The site on this zinc-finger domain from Geodermatophilus posed a problem of mixed chemistry. Leucine, valine, proline and cysteine side chains offered nonpolar surface, but they lay among charged residues and exposed backbone, which are costly to bury without hydrogen-bond partners. The binder was an antibody Fv, numbered sequentially along each chain. All structures and outcomes here were computed, and none rests on a binding measurement.

Target sequence: MSAPTVAATVVAARSRAHGPTTALWHAVSLHRPTAEVDGACELTLCGSLARIDVDQPWPTPARDVCPACVVLTR

Starting VH and VL: VH: QVQLKESGPGLVAPSQSLSITCTVSGFSLSRYVIHWVRQPPGKGLEWLGVIIPYDKKLYNSALMSRLSINRDNSKSQVFLKLNSLQTDDTAIYYCARMGPGTSLYFDYWGQGTLVTVSA VL: DIQMTQSPASLSASVGETVTITCRASENINNLLAWYQHKQGKSPQLLVYNADNLFEGVPSRFSGSGSGTQFSLKINSLQPEDFGSYYCQHSLKLPLTFGGGTKLEIK

The predicted pose of the binder on its target:
Amino acid sequence: MSAPTVAATVVAARSRAHGPTTALWHAVSLHRPTAEVDGACELTLCGSLARIDVDQPWPTPARDVCPACVVLTR
Amino acid sequence: QVQLKESGPGLVAPSQSLSITCTVSGFSLSRYVIHWVRQPPGKGLEWLGVIIPYDKKLYNSALMSRLSINRDNSKSQVFLKLNSLQTDDTAIYYCARMGPGTSLYFDYWGQGTLVTVSA
Amino acid sequence: DIQMTQSPASLSASVGETVTITCRASENINNLLAWYQHKQGKSPQLLVYNADNLFEGVPSRFSGSGSGTQFSLKINSLQPEDFGSYYCQHSLKLPLTFGGGTKLEIK
Repeated sequence: MSAPTVAATVVAARSRAHGPTTALWHAVSLHRPTAEVDGACELTLCGSLARIDVDQPWPTPARDVCPACVVLTR
Repeated sequence: QVQLKESGPGLVAPSQSLSITCTVSGFSLSRYVIHWVRQPPGKGLEWLGVIIPYDKKLYNSALMSRLSINRDNSKSQVFLKLNSLQTDDTAIYYCARMGPGTSLYFDYWGQGTLVTVSA
Repeated sequence: DIQMTQSPASLSASVGETVTITCRASENINNLLAWYQHKQGKSPQLLVYNADNLFEGVPSRFSGSGSGTQFSLKINSLQPEDFGSYYCQHSLKLPLTFGGGTKLEIK
């Protein structure tokens, strides 16, 4: 009997505006409960750093979303 | 400053495997994602795949049964392996850094390494 | 897969001239297009991302334009260092695909 596979949870995270870069919603892949990581600064799937916001769904309905993270999550 | 360098075998026989190492400097693999791209002689560029955070691997479906990408962040290295080589796998192989921002563009590339698959 | 068609395949021009290279996508890619310069024996170099954003350090004589399926790279007042090959690349979905290239030669 093999151990069950732990499915990754994809959550939204907000980047900071920095220089010419605007703040965007990004995807973060998590293997822990979201309550433990809400508000944490994590590495997004595109390699940016962003702050997790468990109240924002992924996929997000917001317009200001990182296209790279969309592509990398399908 | 930002540098990427591919190191590969040069000449490889058909049916064998190639392994290429991309060594990076001037930035951390914990912050930046590396893609693989190749260019056969006289032909266009072909995206091969990527390893992204939490070791998620995304491959070009045309090659995905033969392709493996791995990384070792502590060594600043990303690895490409391509199995069951055919002569049309002859190409210059590049690693490329995905730029920060809103789309998948490559802000810095390695110089490339030629791999020739020949009997 | 999205097909990226570049034209012309090759182009001869003199220093000081203005040239335009075009790229057509087989489907709407919004503004998700990048341009690269690639000189033989060198690394490819990013010129433009998101169709019209000039990459840091790229001379202002380069400009990108377009959206949807039709895109252009314009090089004003060509310099000797501008000769080489140019490629477009979309990033709407995987696999990422490139145009066939445009070779720009000095006349």

At the start, CDR-H2 lay over the target strands bearing Ser29 and Glu42 and reached across to Leu72. CDR-H3 met Cys46 and the helical stretch from Pro67 to Leu72, whose edge was touched by VL. Throughout, binder residues carry VH or VL, and residues without a chain label belong to the target.

The first step was VH P53F/M98R. VH Pro53 had rested on Leu43 and Leu45, and VH Met98 on Cys46. The pair was predicted to destabilize the complex and was dropped. No reliable binding pose emerged. A bulky ring or a new charge might have disturbed these nonpolar contacts, but the effects could not be separated.

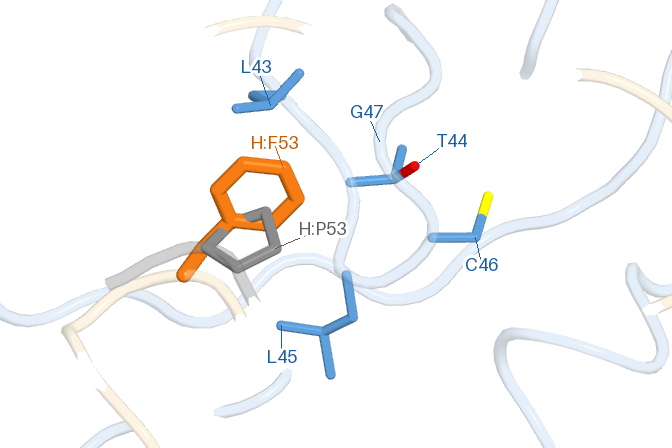
VH P53F on the earlier pose beside Leu43, Leu45 and Cys46, with the old side chain gray, the new one orange and target residues blue. These views use one predicted model apiece and draw its polar contacts as dashes; some don't hold up in repeat predictions, and the text doesn't count them.

VH R31H/Y54W followed. VH Arg31 had only grazed Leu43, Gly47 and Leu49, whereas VH Tyr54 lay against Ser29 and His31 and hydrogen-bonded to Glu42. A predicted loss left the starting design in place. The variant could not be positioned with confidence, possibly because tryptophan lacks the hydroxyl with which tyrosine can reach a carboxylate.

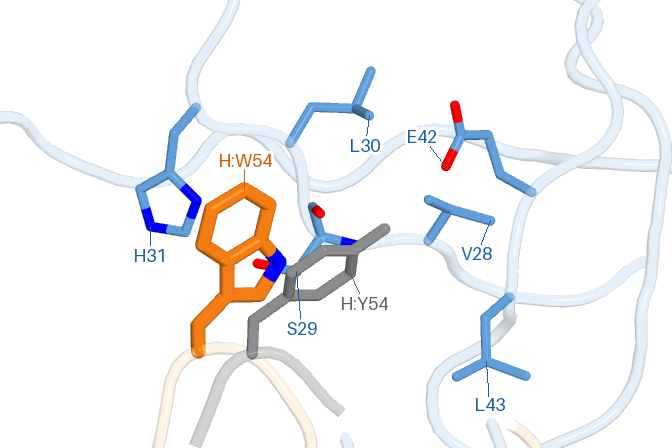
VH Y54W on the earlier pose, near Ser29, His31 and Glu42.

VH Y54T/G101V replaced the same tyrosine, along with a glycine that brushed Cys66. This was expected to hurt and was discarded. The pose was again uncertain. Threonine has a hydroxyl but little reach, and valine may have restricted a loop conformation open to glycine.

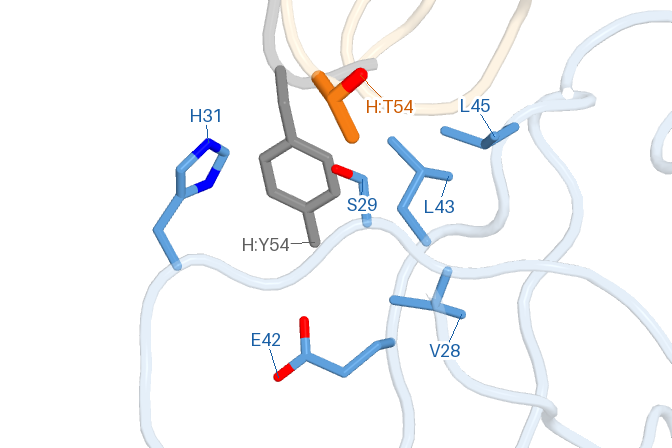
VH Y54T on the earlier pose, near Ser29, His31 and Glu42.

In VH I52M/L58R, both old residues had packed against Leu72, and VH Ile52 against Leu45 as well. The result was a large predicted gain, and this became the best design so far. VH Met52 kept both leucine contacts, while VH Arg58 hydrogen-bonded to the backbone of Leu72 and Arg74. VH Lys56 gave up its own bond to Leu72 and settled against Ser29 and Leu45, and VH Val33 met Cys46. VH Tyr54 lost Ser29, and VL Leu32 lost Pro67. Arginine plausibly suited the free carbonyls at the end of the helix, and flexible methionine may have eased the repacking, though neither was tested alone.

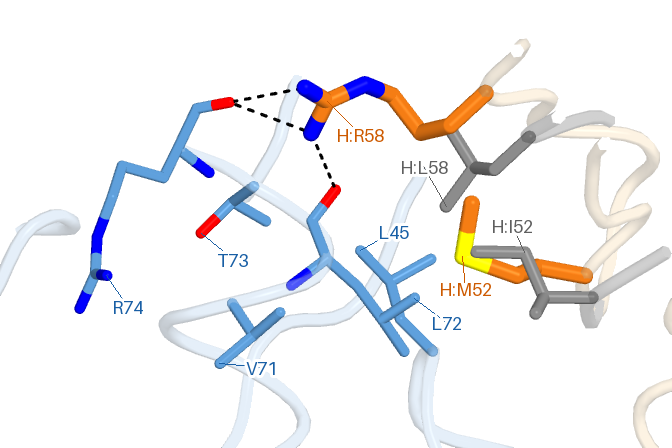
VH I52M/L58R with Leu45, Leu72 and Arg74.

Next came VH P53T/R58M, at the proline on Leu43 and Leu45 and the arginine bonded to the target backbone. It was computed to be strongly unfavorable and was set aside. No dependable pose remained. Methionine cannot donate side-chain hydrogen bonds, and losing proline may also have loosened CDR-H2.

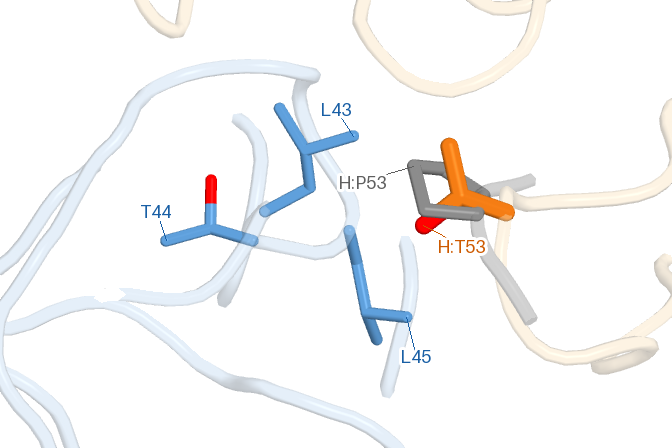
VH P53T on the earlier pose, beside Leu43, Thr44 and Leu45.

VH V33K/Y54A was then combined with VL K93V. VH Val33 had covered Cys46, VH Tyr54 had engaged Glu42 and Leu43, and VL Lys93 had skimmed Val71 and Arg74. The set was predicted to be very harmful and went no further. With the pose unresolved, the likely suspects were a charge on a nonpolar contact and the removal of the tyrosine's ring and hydroxyl.

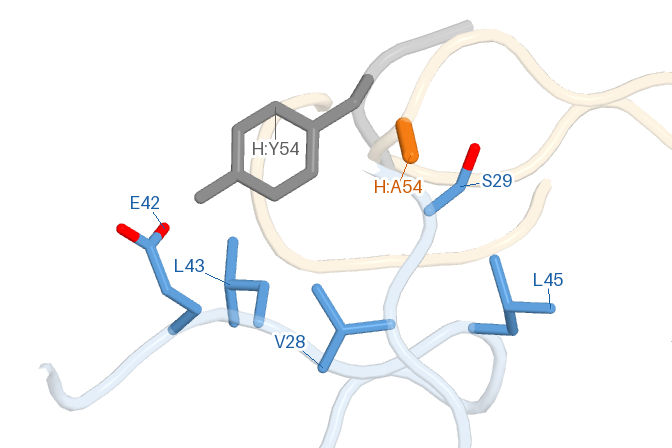
VH Y54A on the earlier pose, near Glu42 and Leu43.

VH Y54H/T102M paired the tyrosine on Glu42 and Leu43 with a threonine that touched Leu24 and Cys66 and made a backbone-to-backbone hydrogen bond with Ala68. It was predicted to destabilize the complex and was not kept. The binder shifted: VH His54 still bonded to Glu42 but lay against Arg32, and VH Met102 moved to Ser15, Arg16, Cys41, Ala50 and Arg51. The long methionine may not have fitted the threonine's place.

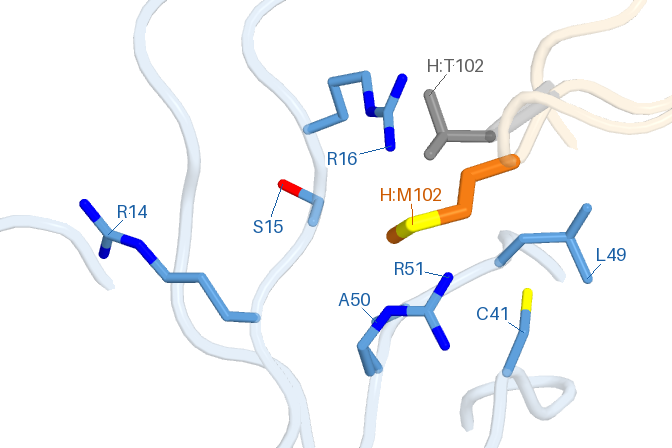
VH T102M with the old binder laid onto the new pose, near Ser15, Arg16, Cys41, Ala50 and Arg51.

The following step was VH S30D/S103V/L104I. VH Ser30 and VH Ser103 had made only glancing contact with Leu43 and Ala68, respectively, while VH Leu104 sat on Ala68, Val71 and Leu72. These substitutions were expected to help and were carried forward. VH Val103 now packed against Pro67, VH Ile104 kept the leucine's partners, and VH Asp30 remained peripheral. Better nonpolar coverage of the helix was a reasonable explanation, although no single substitution could claim the credit.

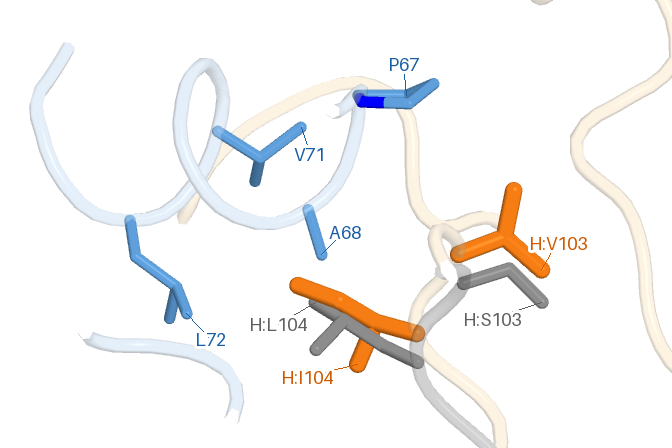
VH S103V/L104I against Pro67, Ala68, Val71 and Leu72.

VH K56F/M98K exchanged the lysine lying on Ser29 and Leu45 and the methionine on Cys46. A large predicted loss ruled the pair out. The model gave no trustworthy pose, so the contacts could not show whether the new ring, the new charge or their combination was responsible.

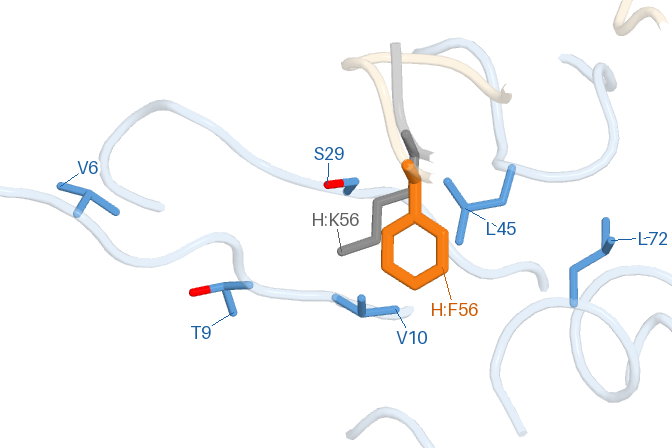
VH K56F near Val10, Ser29 and Leu45.

VH Y54H was next joined to VL K93R. VH Tyr54 had by then been packing against His31 and Leu43 and bonding to Glu42 and the Leu43 backbone, while VL Lys93 lay at the fringe of Val71 and Arg74. The step was computed to be unfavorable and was rejected. VH His54 kept the Glu42 bond and touched Ser29, but lost His31 and Leu43. Since VL Arg93 stayed marginal, the shorter ring was the likelier cause, suggesting that a bond to Glu42 alone did not replace tyrosine.

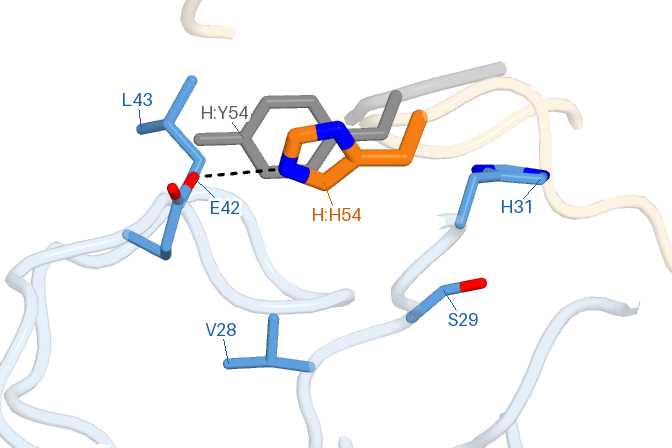
VH Y54H among Ser29, His31, Glu42 and Leu43.

VH T102D with VL N31D altered the threonine at Leu24, Cys66 and Ala68 and an asparagine with no lasting target contact. This was predicted to destabilize the complex severely and was abandoned. No convincing pose was found. Adding negative charge at both sites may have been costly, but there were no contacts to confirm it.

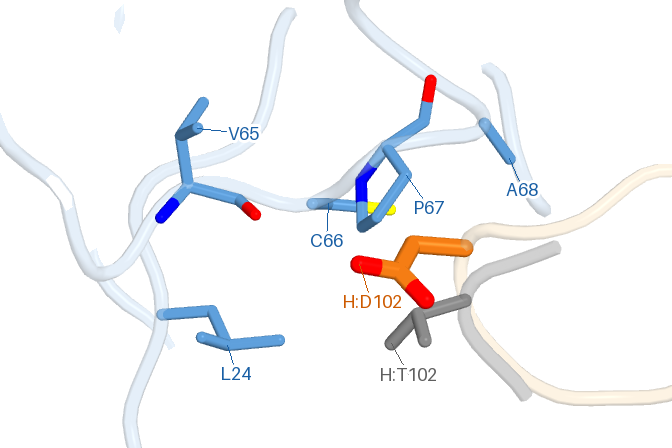
VH T102D on the earlier pose, near Leu24, Cys66 and Ala68.

In VH Y54W/T102V, the tyrosine on His31, Glu42 and Leu43 was changed together with the threonine on Leu24, Cys66 and Ala68. The pair was expected to hurt badly and was not retained. The pose moved, and neither new residue held a steady contact. VH Val33 also lost Cys46, VH Pro53 lost Leu45 and VH Lys56 lost Ser29. Both substitutions removed a hydroxyl, and the larger indole may have pushed CDR-H2 out of position.

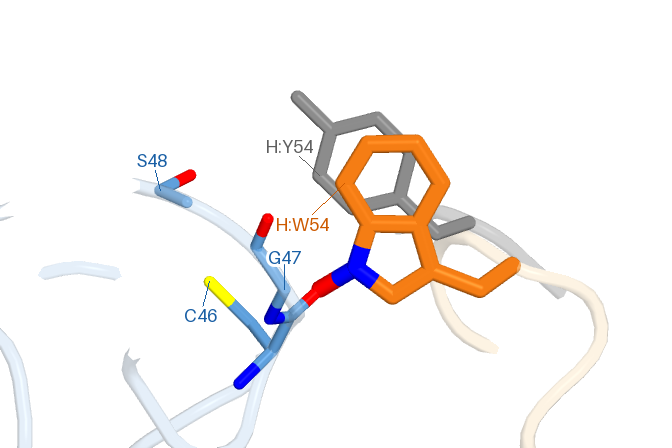
VH Y54W with the old binder laid onto the new pose, near Cys46, Gly47 and Ser48.

VH D30E/P53T lengthened an aspartate that just reached Leu43 and replaced the proline on Leu43 and Leu45. It was predicted to be harmful, so the best design so far stood. VH Glu30 stayed at the edge. VH Thr53 kept Leu43 and bonded to the Thr44 backbone but lost Leu45, while VH Val50 gained Leu72 and VH Lys56 lost Ser29. The new hydrogen bond apparently did not repay the loss of proline's packing and rigidity.

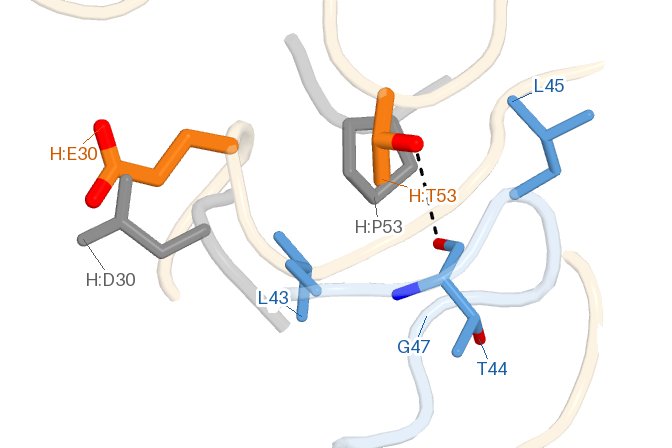
VH D30E/P53T with Leu43, Thr44 and Leu45.

VH P53Y/Y54G in effect moved the tyrosine back one position, replacing the residues that together covered His31, Glu42, Leu43 and Leu45. It brought a large predicted loss and was dropped. VH Tyr53 packed only against Leu43, VH Gly54 made a backbone hydrogen bond to His31, and VH Val33 left Cys46. The relocated ring restored neither the Glu42 bond nor the Leu45 contact, which probably explained the result.

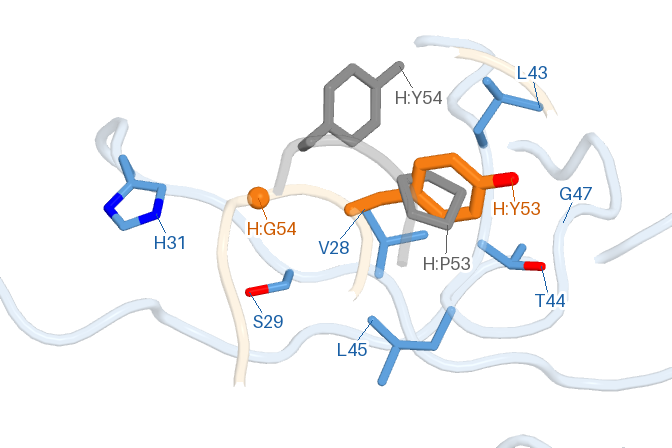
VH P53Y/Y54G near His31, Leu43 and Leu45.

Then came VH D30A/K56F, at the aspartate skirting Leu43 and the lysine on Ser29 and Leu45. The pair was predicted to stabilize the complex and became the best design so far. VH Phe56 kept the lysine's partners and added Val10. VH Ala30 remained marginal, but its neighbor VH Arg31 now packed against Leu43. An aromatic ring plausibly suited the Val10 and Leu45 surface better than a charged chain, though removing the aspartate could have contributed. The earlier loss with VH K56F therefore seemed to depend on VH M98K or on the retained VH Asp30.

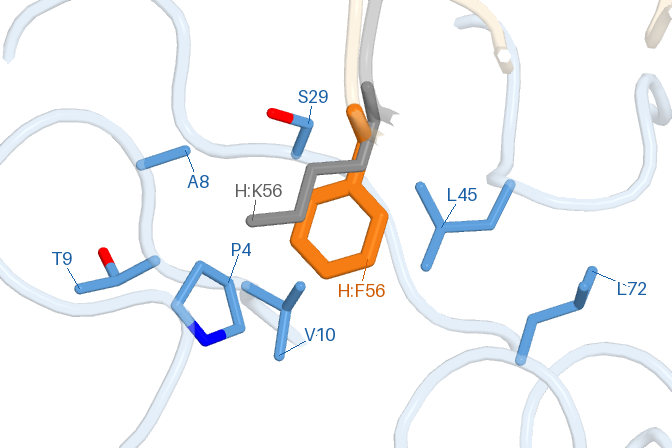
VH K56F against Val10, Ser29 and Leu45.

VH M98K/T102D was tried with VL L92Y. VH Met98 had lain on Cys46, VH Thr102 had met Leu24, Cys66 and Ala68, and VL Leu92 had lightly touched Val71 and Arg74. The combination was predicted to be harmless but no improvement, and was not adopted. VH Lys98 packed against Cys46 and bonded to its backbone. VH Asp102 kept the threonine's contacts and added Pro67, which VH Val103 also touched, and the backbone of VL Tyr92 bonded to Arg74. Both VH substitutions had appeared in large predicted losses, so their effects seemed to depend on context. Here their opposite charges may have offset each other.

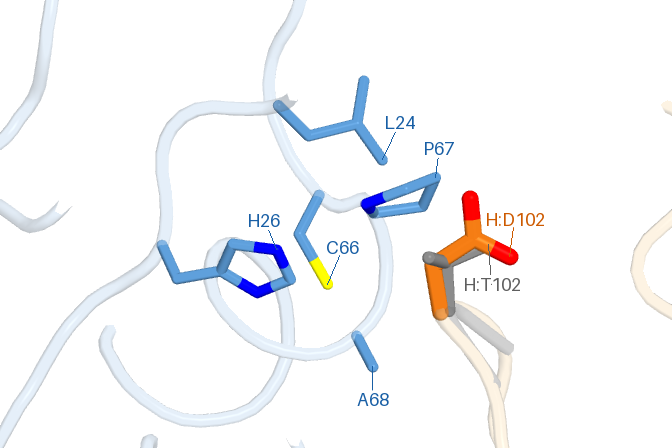
VH T102D with Leu24, Cys66, Pro67 and Ala68.

VL F55Y/L92Y changed a phenylalanine with no consistent target contact and the leucine at the margin of Val71 and Arg74. It was computed to be about neutral and was left out. VL Tyr55 stayed clear of the target, and VL Tyr92 again bonded through its backbone to Arg74. A hydrogen bond at such an edge may gain little over one to water.

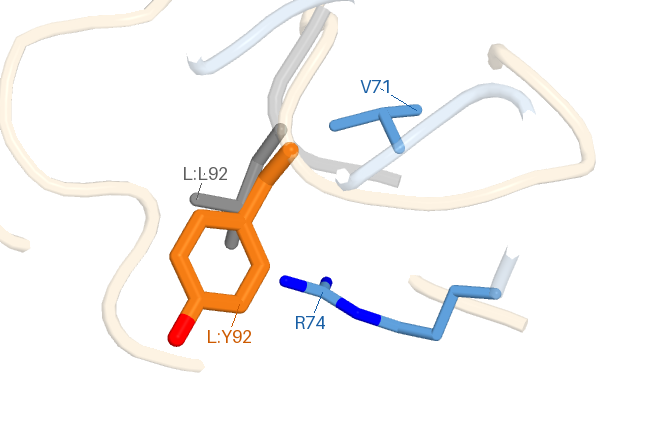
VL L92Y beside Val71 and Arg74.

VH R58S/M98F replaced the arginine bonded to the Leu72 backbone and the methionine on Cys46. It was predicted to be very harmful and was discarded. The pose could not be established. Serine was probably too short to reach the backbone, and a rigid ring may have crowded Cys46.

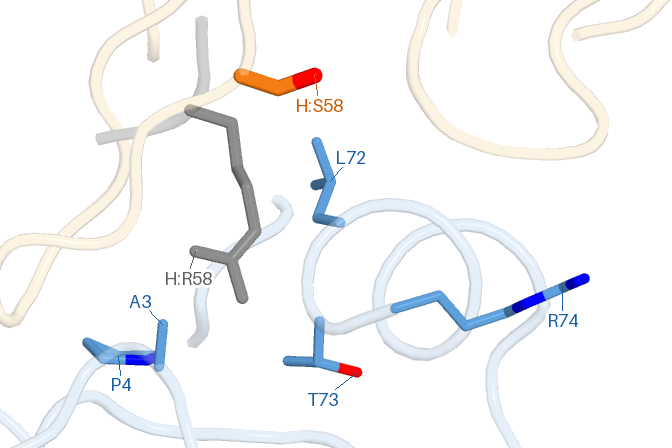
VH R58S on the earlier pose, near Leu72, Thr73 and Arg74.

The best design overall was the one reached with VH D30A/K56F. It carried VH S30A/I52M/K56F/L58R/S103V/L104I with VL unchanged, and was predicted to form a much more stable complex than the starting design, with a confidently modelled interface.

Final VH and VL: VH: QVQLKESGPGLVAPSQSLSITCTVSGFSLARYVIHWVRQPPGKGLEWLGVIMPYDFKRYNSALMSRLSINRDNSKSQVFLKLNSLQTDDTAIYYCARMGPGTVIYFDYWGQGTLVTVSA VL: DIQMTQSPASLSASVGETVTITCRASENINNLLAWYQHKQGKSPQLLVYNADNLFEGVPSRFSGSGSGTQFSLKINSLQPEDFGSYYCQHSLKLPLTFGGGTKLEIK

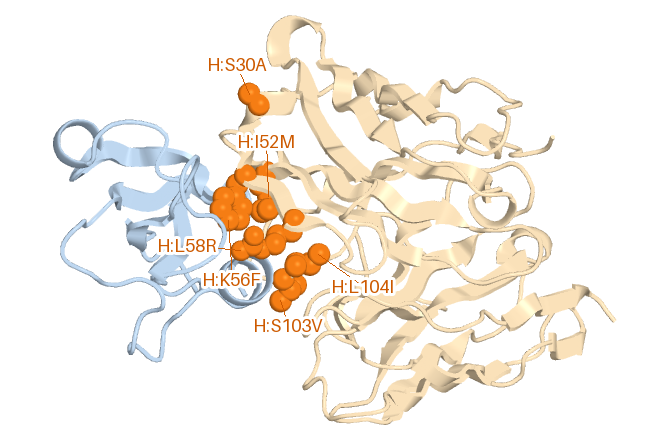
The whole final complex, with the target pale blue, the binder pale orange and side chains that differ from the start as orange spheres.

The predictions favored an interface carried by VH, with nonpolar packing and a few well-placed hydrogen bonds. In CDR-H2, that meant methionine at position 52 spanning Leu45 and Leu72, proline at 53 on Leu43 and Leu45, and tyrosine at 54 covering His31 and Leu43 while bonding to Glu42. It also meant an aromatic ring at 56 on Val10, Ser29 and Leu45, and a long hydrogen-bond donor, arginine, at 58 for the Leu72 backbone. Cys46 was covered by VH Val33 and VH Met98. The helix suited a compact residue at VH 102 that preserved the backbone bond to Ala68, followed by branched nonpolar residues at VH 103 and 104, although the Pro67 contact of VH Val103 did not persist in the final model. VL Leu94 added a contact with Val71.

The predictions argued against replacing VH Pro53, VH Tyr54 or VH Arg58, since every step that did so lost ground. They also suggested caution with bulk or uncompensated charge at VH 33, 98 and 102, and little return from the VL rim positions tried. Because substitutions always came in groups, these preferences remained inferences about combinations.